Fitting an antibody to a charged helical surface

How does a protein grip a helical surface crowded with charged and polar side chains? Those groups are comfortable in water, and any that become buried need new partners. That is the problem at this site on a WXG100 family type VII secretion target from Cyanophyceae.

The target sequence is: MSMNDTFREMRNFHAELGRFNDQLKASMGDLQSNHERVSPIWQDDMRKDYDSQWQEFDEMMKRYLRREGSDYVQFLDQKLQALSRYLGHR

The starting binder, an antibody Fv, is: VH: EVKLEESGGGLVQPGGSMKLSCATSGFTFSNAWMDWVRQSPEKGLEWVAEINTKSYGGATYYAESVKGRFTISRDDSKRRVYLQMNTLRAEDTGIYYCTGSTNPDNYFDYWGQGTLVTVSA VL: DVVMTQTPLSLPVSLGNQASISCRSSQSLLYSGGNTYLHWYLQKPGQSPKLLIYKVSNRASGVPDRFSGSGSGTDFTLKISRVEAEDLGVYFCSQDGPESNTFGSGTKLEIK

Modelled complex:
């Protein structure tokens, strides 16, 4: 695989990751809305277990969207820019 | 050399508005998430707001104490970050630092020298 | 929001002695994948804060090896093995959360 092929594959992955993160953001919004609709109706000990699991999942996904997803997109941007300069300066 | 320089602070009445600006240089601004952190004798350091890169949709985050009153924004062509502060309260008094990072391992890597905001009648 | 509690608020120490500063979070900072985004900053008099330790135990560039960080979960410690005059100032812990960041109230390191 040539370095030009590597550049194209990395650029394609970067674009797909961006789309994945956008879709994930929208889906998490819908899940949060649905969770809020369940929350005031259900009030027993099983609800407490549900809330705990929801909180862990929600925090994990929000951290990904805020930090890890952003970090990975930035990492790919930086490497693509460096590779583009290398290929274009030859 | 990385430089962050805040401006726009000063004295303002409760209920008033103020816009802070942060001029940056020495790093790739388009790759940075940028923050505002304030400091007061009563509360110490308090994170205020964050804006992610434009490539990541410019997602914003706010401390609960400022939601609905403050708006963070960025202008990548000028390498500047702004904080629009509305409905100011005495508790918003403090030194406001512009901060930023391009490093995934720590999020307040660069700090300016701060600009003083005083909210007093 | 995650509350960060620092102790002590003031730490008088003799030069050359060890100092130890505690930071406790109101909930676990252990993130999926094993990372903990707990950081330490030093603010020297008249200066803005400066990163000292990131992700619990990693020293920032230029930070002497007399500084060390440790801890996990909710309990974290910054140690200074032999305090020097340049180490005086206010130390803050912080955490990077899913939607917010919070700082501890600070620990002022001062000469006894």
């Amino acid at each position: 695989m040539s370095m030009n092929d590597t550049f194209r594959e990395m650029r394609n992955f970067h674009a797909e990751l961006g789309r994945f993160n956008d879709q994930l953001k929208a889906s998490m919004g819908d899940l949060q809305s649905n969770h809020e609709r369940v929350s005031p109706i259900w009030q027993d000990d099983m609800r407490k277990d549900y809330d705990s699991q929801w909180q862990e999942f929600d925090e994990m996904m929000k951290r990904y969207l805020r930090r890890e997803g952003s970090d990975y997109v930035q990492f790919l941007d930086q490497k693509l820019q460096a590779l583009s300069r290398y290929l274009g300066h030859r | 050399e990385v430089k962050l320089e805040e401006s726009g602070g000063g004295l303002v009445q409760p209920g008033g508005s103020m816009k802070l600006s942060c001029a940056t240089s020495g790093f790739t601004f388009s790759n940075a998430w940028m923050d505002w952190v304030r400091q007061s004798p009563e509360k110490g350091l308090e994170w205020v707001a964050e804006i992610n890169t434009k490539s990541y949709g410019g997602a914003t985050y706010y401390a609960e104490s400022v939601k609905g009153r403050f708006t963070i924004s960025r202008d990548d062509s000028k390498r500047r970050v702004y904080l629009q502060m509305n409905t100011l309260r005495a508790e918003d008094t403090g030194i406001y630092y512009c901060t930023g990072s391009t490093n995934p391992d720590n999020y307040f890597d660069y700090w300016g020298q701060g600009t003083l905001v005083t909210v007093s009648a | 929001d995650v509350v960060m509690t620092q102790t002590p608020l003031s730490l008088p120490v003799s030069l050359g002695n060890q100092a130890s500063i505690s930071c406790r979070s109101s909930q676990s900072l252990l993130y999926s994948g094993g990372n903990t985004y707990l950081h330490w900053y030093l603010q020297k008099p008249g200066q803005s804060p400066k990163l000292l330790i990131y992700k619990v135990s990693n020293r920032a560039s230029g930070v002497p090896d007399r500084f060390s960080g440790s801890g996990s979960g909710t309990d974290f410690t910054l140690k200074i093995s032999r305090v020097e005059a340049e180490d005086l100032g206010v130390y803050f812990c912080s955490q990077d959360g899913p939607e917010s960041n919070t700082f501890g109230s600070g620990t002022k390191l001062e000469i006894k």

Every structure and binding outcome here is a prediction, with no measured affinity behind it. Binder residues are labelled heavy or light, and unlabelled ones belong to the target. Numbering is sequential along each chain. Each design is made from the running best and compared with it.

We begin with light Y37R and light G97W. Light Tyr37 rests against Arg63, and the backbone of light Gly97 hydrogen-bonds to Arg66. The pair is predicted to be strongly deleterious, and no reliable bound arrangement emerges. An added arginine may repel the target's arginines, or tryptophan may not fit where glycine does.

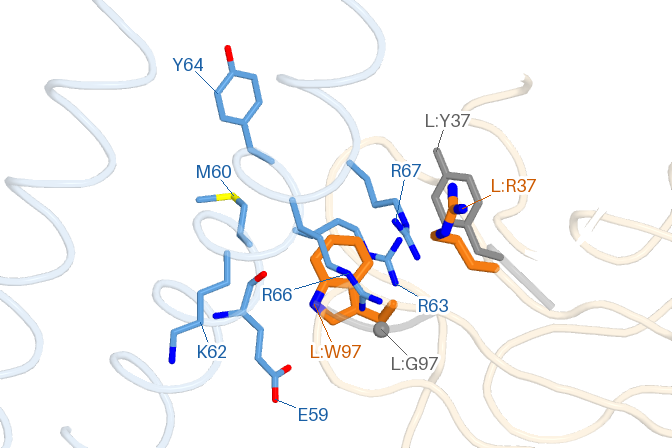
Light Y37R and light G97W are overlaid on the earlier pose near Arg63 and Arg66, with old side chains gray, new ones orange and target residues blue. Dashes in these pictures mark polar contacts in a single prediction; the description keeps to bonds found in a majority of the models.

Heavy Y107A removes a ring that lies against Arg67. The prediction is neutral, and we keep the starting design. Alanine only grazes Arg67, but heavy Trp33 now meets that residue, and light Asp96 forms salt bridges with Arg63 and Arg66. These gains may offset the loss.

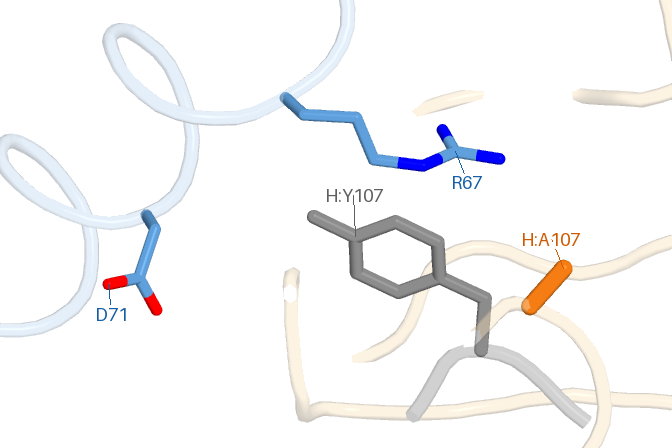
Heavy Y107A is shown with Arg67 and Asp71.

Heavy K54Q changes a CDR-H2 lysine that has no lasting contact with the target. It is predicted to be beneficial, and this design becomes the running best. Glutamine finds no partner either, and light Tyr37 loses its contact with Arg63, so the contacts do not explain the gain. Shedding positive charge near an arginine-rich site may help.

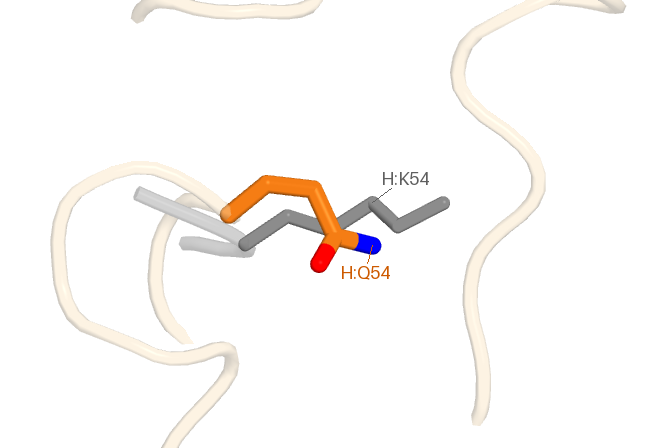
Heavy K54Q is shown with no target residue near enough to draw.

Now take light E99K with light N101S, both in CDR-L3. Light Glu99 forms a salt bridge with Lys62, and light Asn101 hydrogen-bonds to Arg66. The predicted effect is strongly deleterious, and the complex cannot be modelled with confidence. Setting lysine against lysine is the likely cause, although the serine may contribute.

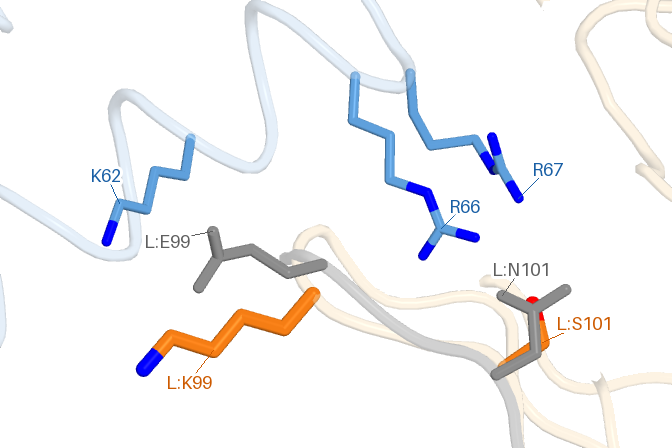
Light E99K and light N101S are overlaid on the earlier pose beside Lys62, Arg66 and Arg67.

The next design combines heavy W33Q and heavy D105N. The tryptophan, in CDR-H1, touches Ser70, Asp71 and Gln74 and hydrogen-bonds to Ser70, while the aspartate, in CDR-H3, has no stable target partner. Together the substitutions are predicted to be beneficial, and both are carried forward. Heavy Gln33 hydrogen-bonds to Arg67, and heavy Asn105 stays unengaged. An amide oxygen can accept a hydrogen bond from arginine, which may explain the gain, but neither substitution can be credited alone.

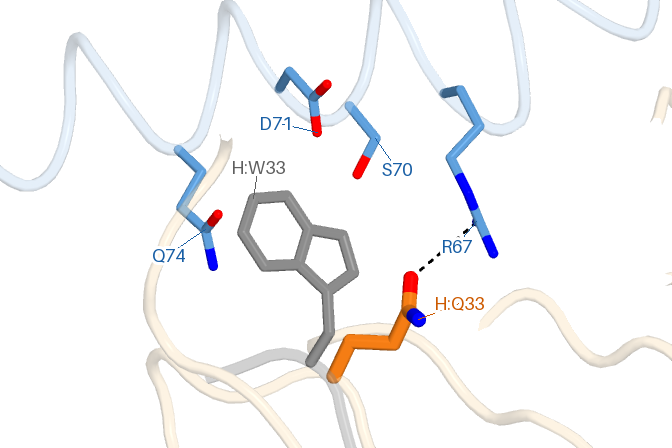
Heavy W33Q appears among Arg67, Ser70, Asp71 and Gln74.

Heavy Q33Y then replaces that glutamine, with its bond to Arg67, by an aromatic residue. This is predicted to be deleterious, so glutamine stays. The tyrosine and heavy Asn106 both lean on Arg67, while heavy Tyr107 loses its contact there and its hydrogen bond to Asp71. A ring here seems to unsettle the neighbouring polar network.

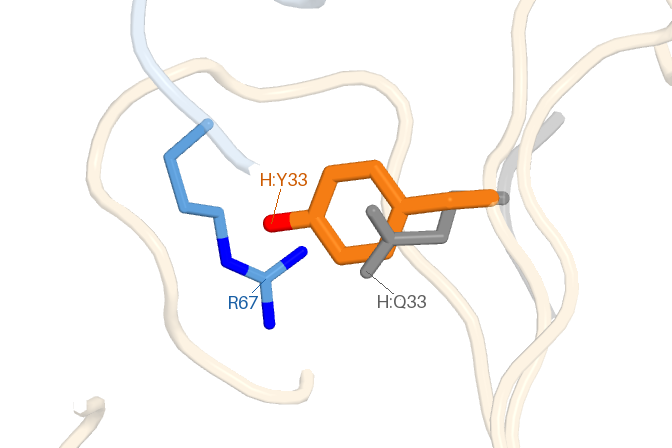
Heavy Q33Y is drawn beside Arg67.

Consider heavy Y56R with light S100E. Heavy Tyr56 covers Asn21, Leu65, Gly69, Ser70 and Val73, hydrogen-bonding to the backbones of Leu65 and Ser70. Light Ser100 binds Arg66 through its own backbone. The prediction for this pair is deleterious. Light Glu100 preserves the backbone bond, but heavy Arg56 touches only Val73. Losing the bonds to the target's backbone while adding a positive side chain may be the cost, though the glutamate could share the blame.

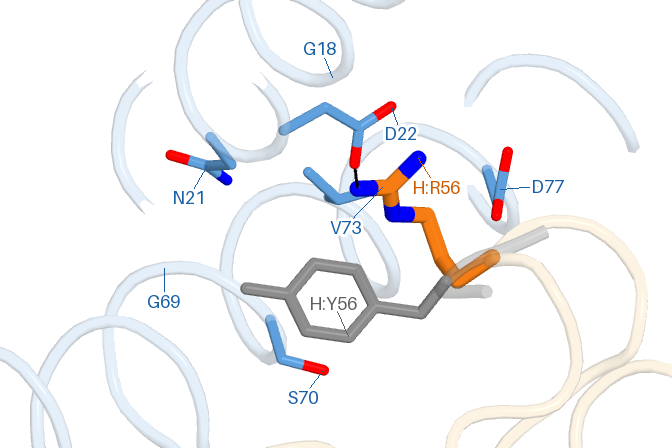
Heavy Y56R is shown with Asn21, Gly69, Ser70 and Val73.

Light Y31R alters a CDR-L1 tyrosine that sits against Arg63 and Glu68. It is predicted to be strongly deleterious, leaving no dependable model of the complex. Arginine could in principle pair with Glu68, but losing the ring and facing Arg63 with a like charge probably matter more.

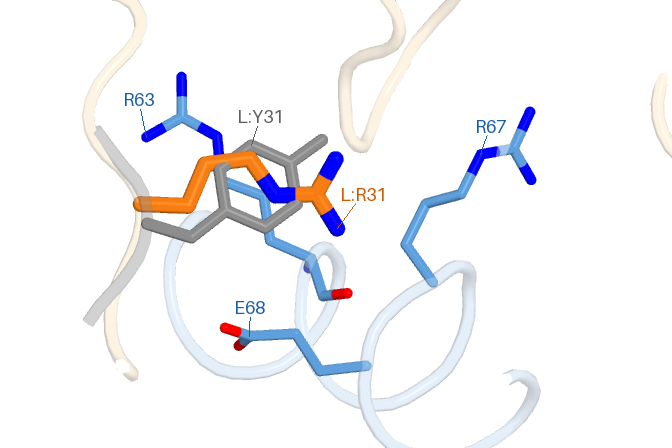
Light Y31R is overlaid on the earlier pose near Arg63, Arg67 and Glu68.

In CDR-H2, heavy N52G removes a side chain that hydrogen-bonds to Ser70. The computed effect is deleterious. Glycine makes no lasting contact, and beyond losing the bond, it may leave the loop too flexible.

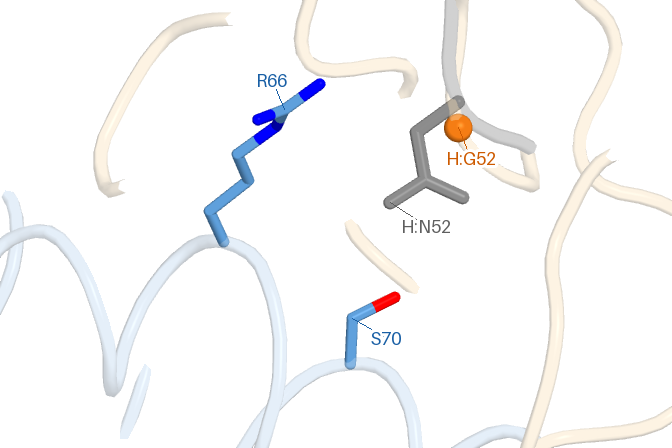
Heavy N52G appears with Arg66 and Ser70.

Light N101T changes an asparagine that now hydrogen-bonds to both Arg66 and Arg67. It is predicted to be neutral, and the running best stands. Threonine keeps only the bond to Arg66, which suggests that the second bond is dispensable.

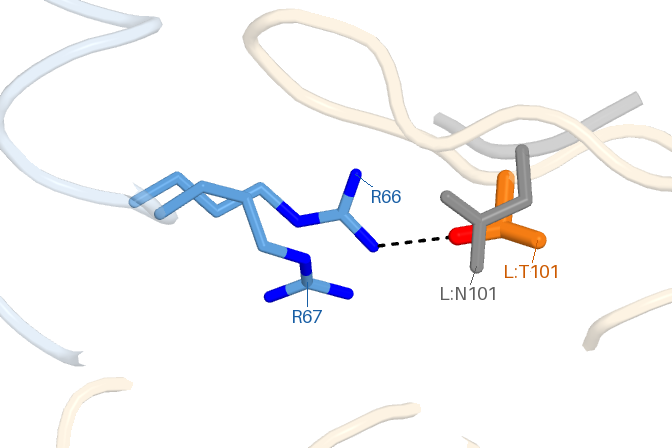
Light N101T is drawn with Arg66 and Arg67.

Another design pairs heavy P104Y with light Y31R. The proline, in CDR-H3, nestles against Asp71 and Phe75, and light Tyr31 against Arg63 and Glu68. The prediction is strongly deleterious, with no trustworthy placement of the antibody. Since light Y31R does this alone, we learn little about the proline.

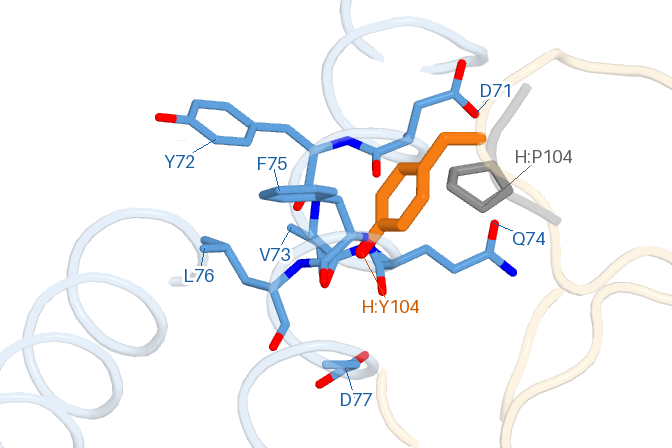
Heavy P104Y is overlaid on the earlier pose near Asp71, Gln74 and Phe75.

Heavy N103D puts a charge on a CDR-H3 residue that just brushes Gln74 and Gln78. The substitution is predicted to be neutral and is not kept. Aspartate merely skims Gln74, so this position is probably too peripheral for the change to matter.

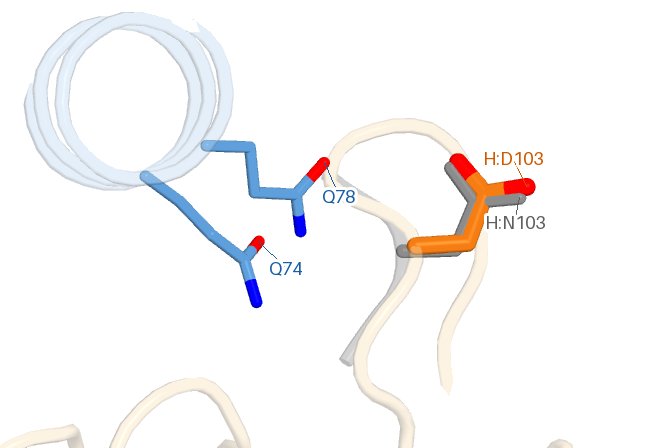
Heavy N103D is shown beside Gln74 and Gln78.

Next come heavy Y107F and light Y31L. Heavy Tyr107 lies against Arg67 and hydrogen-bonds to Asp71, while light Tyr31 still meets Arg63 and Glu68. The combination is predicted to be strongly deleterious, and the bound arrangement becomes uncertain. Alanine is tolerated at heavy 107 in the starting design, so suspicion falls on leucine, which lacks tyrosine's flat face. Still, phenylalanine cannot make the bond to Asp71, and that may now count.

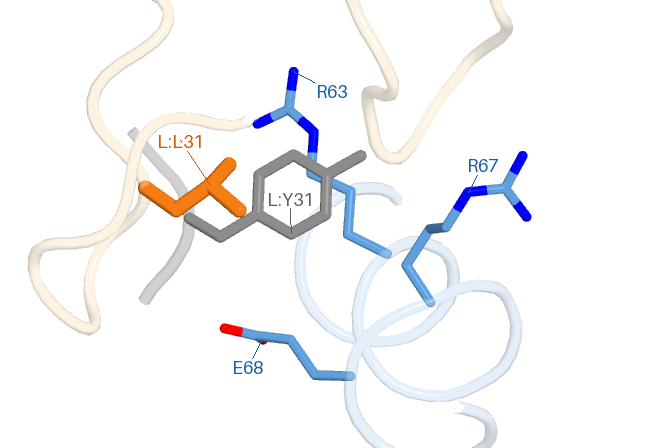
Light Y31L is overlaid on the earlier pose with Arg63, Arg67 and Glu68.

Now consider heavy Y56N with light N101T. The tyrosine spans the patch around Leu65, Ser70 and Val73, and light Asn101 bonds to Arg66 and Arg67. The predicted effect is beneficial, and both substitutions enter the running best. Heavy Asn56 touches Ser70 and Val73 and keeps a bond to the Ser70 backbone, while light Thr101 holds Arg66. Heavy Asn52 loses its bond to Ser70, but heavy Thr28 gains one to Gln81, and the backbone of heavy Ser101 gains one to Gln74. Because light N101T alone is neutral, heavy Y56N probably drives the gain, perhaps by letting the heavy loops settle along the helix.

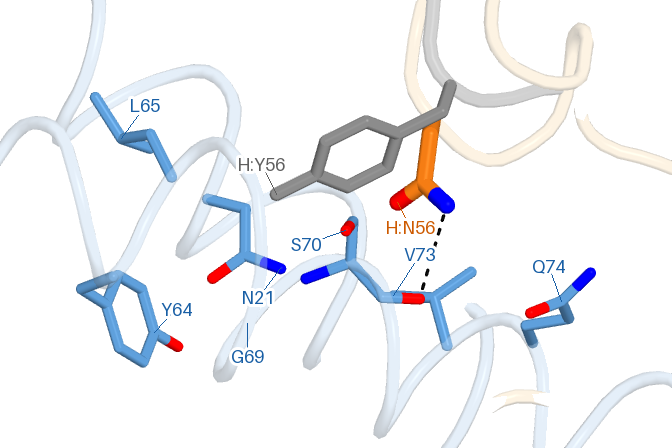
Heavy Y56N appears with Asn21, Leu65, Ser70 and Val73.

Heavy E50W and light E99F exchange two acids for aromatics. Heavy Glu50 forms salt bridges with Arg66 and Arg67, and light Glu99 with Lys62. This is predicted to be strongly deleterious, and no convincing complex results. The rings probably cannot make up for the lost charge pairing, though their separate effects are unknown.

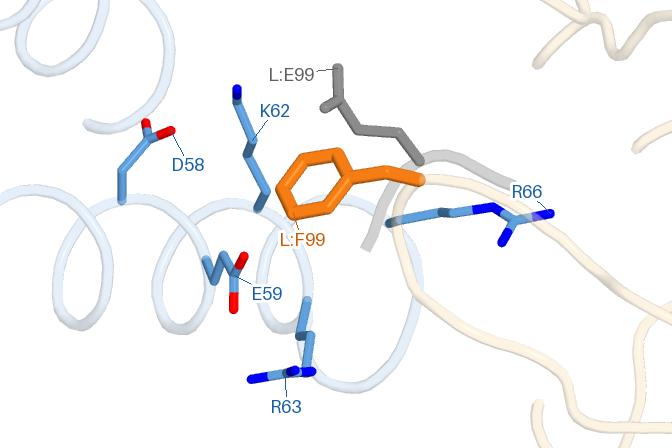
Light E99F is overlaid on the earlier pose near Glu59, Lys62 and Arg63.

The best design overall carries heavy W33Q, K54Q, Y56N and D105N, together with light N101T. It is predicted to be a large improvement on the start, and its interface is modelled with confidence.

Its sequence is: VH: EVKLEESGGGLVQPGGSMKLSCATSGFTFSNAQMDWVRQSPEKGLEWVAEINTQSNGGATYYAESVKGRFTISRDDSKRRVYLQMNTLRAEDTGIYYCTGSTNPNNYFDYWGQGTLVTVSA VL: DVVMTQTPLSLPVSLGNQASISCRSSQSLLYSGGNTYLHWYLQKPGQSPKLLIYKVSNRASGVPDRFSGSGSGTDFTLKISRVEAEDLGVYFCSQDGPESTTFGSGTKLEIK

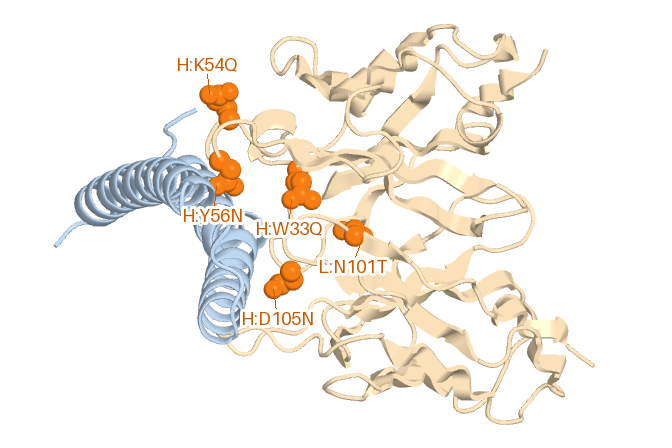
The whole final complex shows the target in pale blue and the binder in pale orange, with side chains that differ from the start as orange spheres.

So what does this target want? The predictions favor acids facing its basic residues: heavy Glu50 at Arg66 and Arg67, light Asp96 at Arg67, and light Glu99 at Lys62. Around them they favor hydrogen-bond partners, namely heavy Gln33, threonine or asparagine at light 101, and the backbones of light Gly97 and light Ser100. Tyrosines flank the arginines, with the clearest case for light Tyr31 against Arg63.

Farther along the helix, the predictions favor compact polar residues, including asparagine at heavy 52 and heavy 56. There the heavy loops hydrogen-bond to Gln74, Asp77, Gln78 and Gln81, while heavy Pro104 rests on Asp71 and Phe75.

They disfavor arginine at light 31, tyrosine at heavy 33 and glycine at heavy 52. On the less certain evidence of paired substitutions, they also argue against adding positive charge elsewhere in the interface, crowding light 97, or trading the salt-bridging glutamates for aromatic bulk.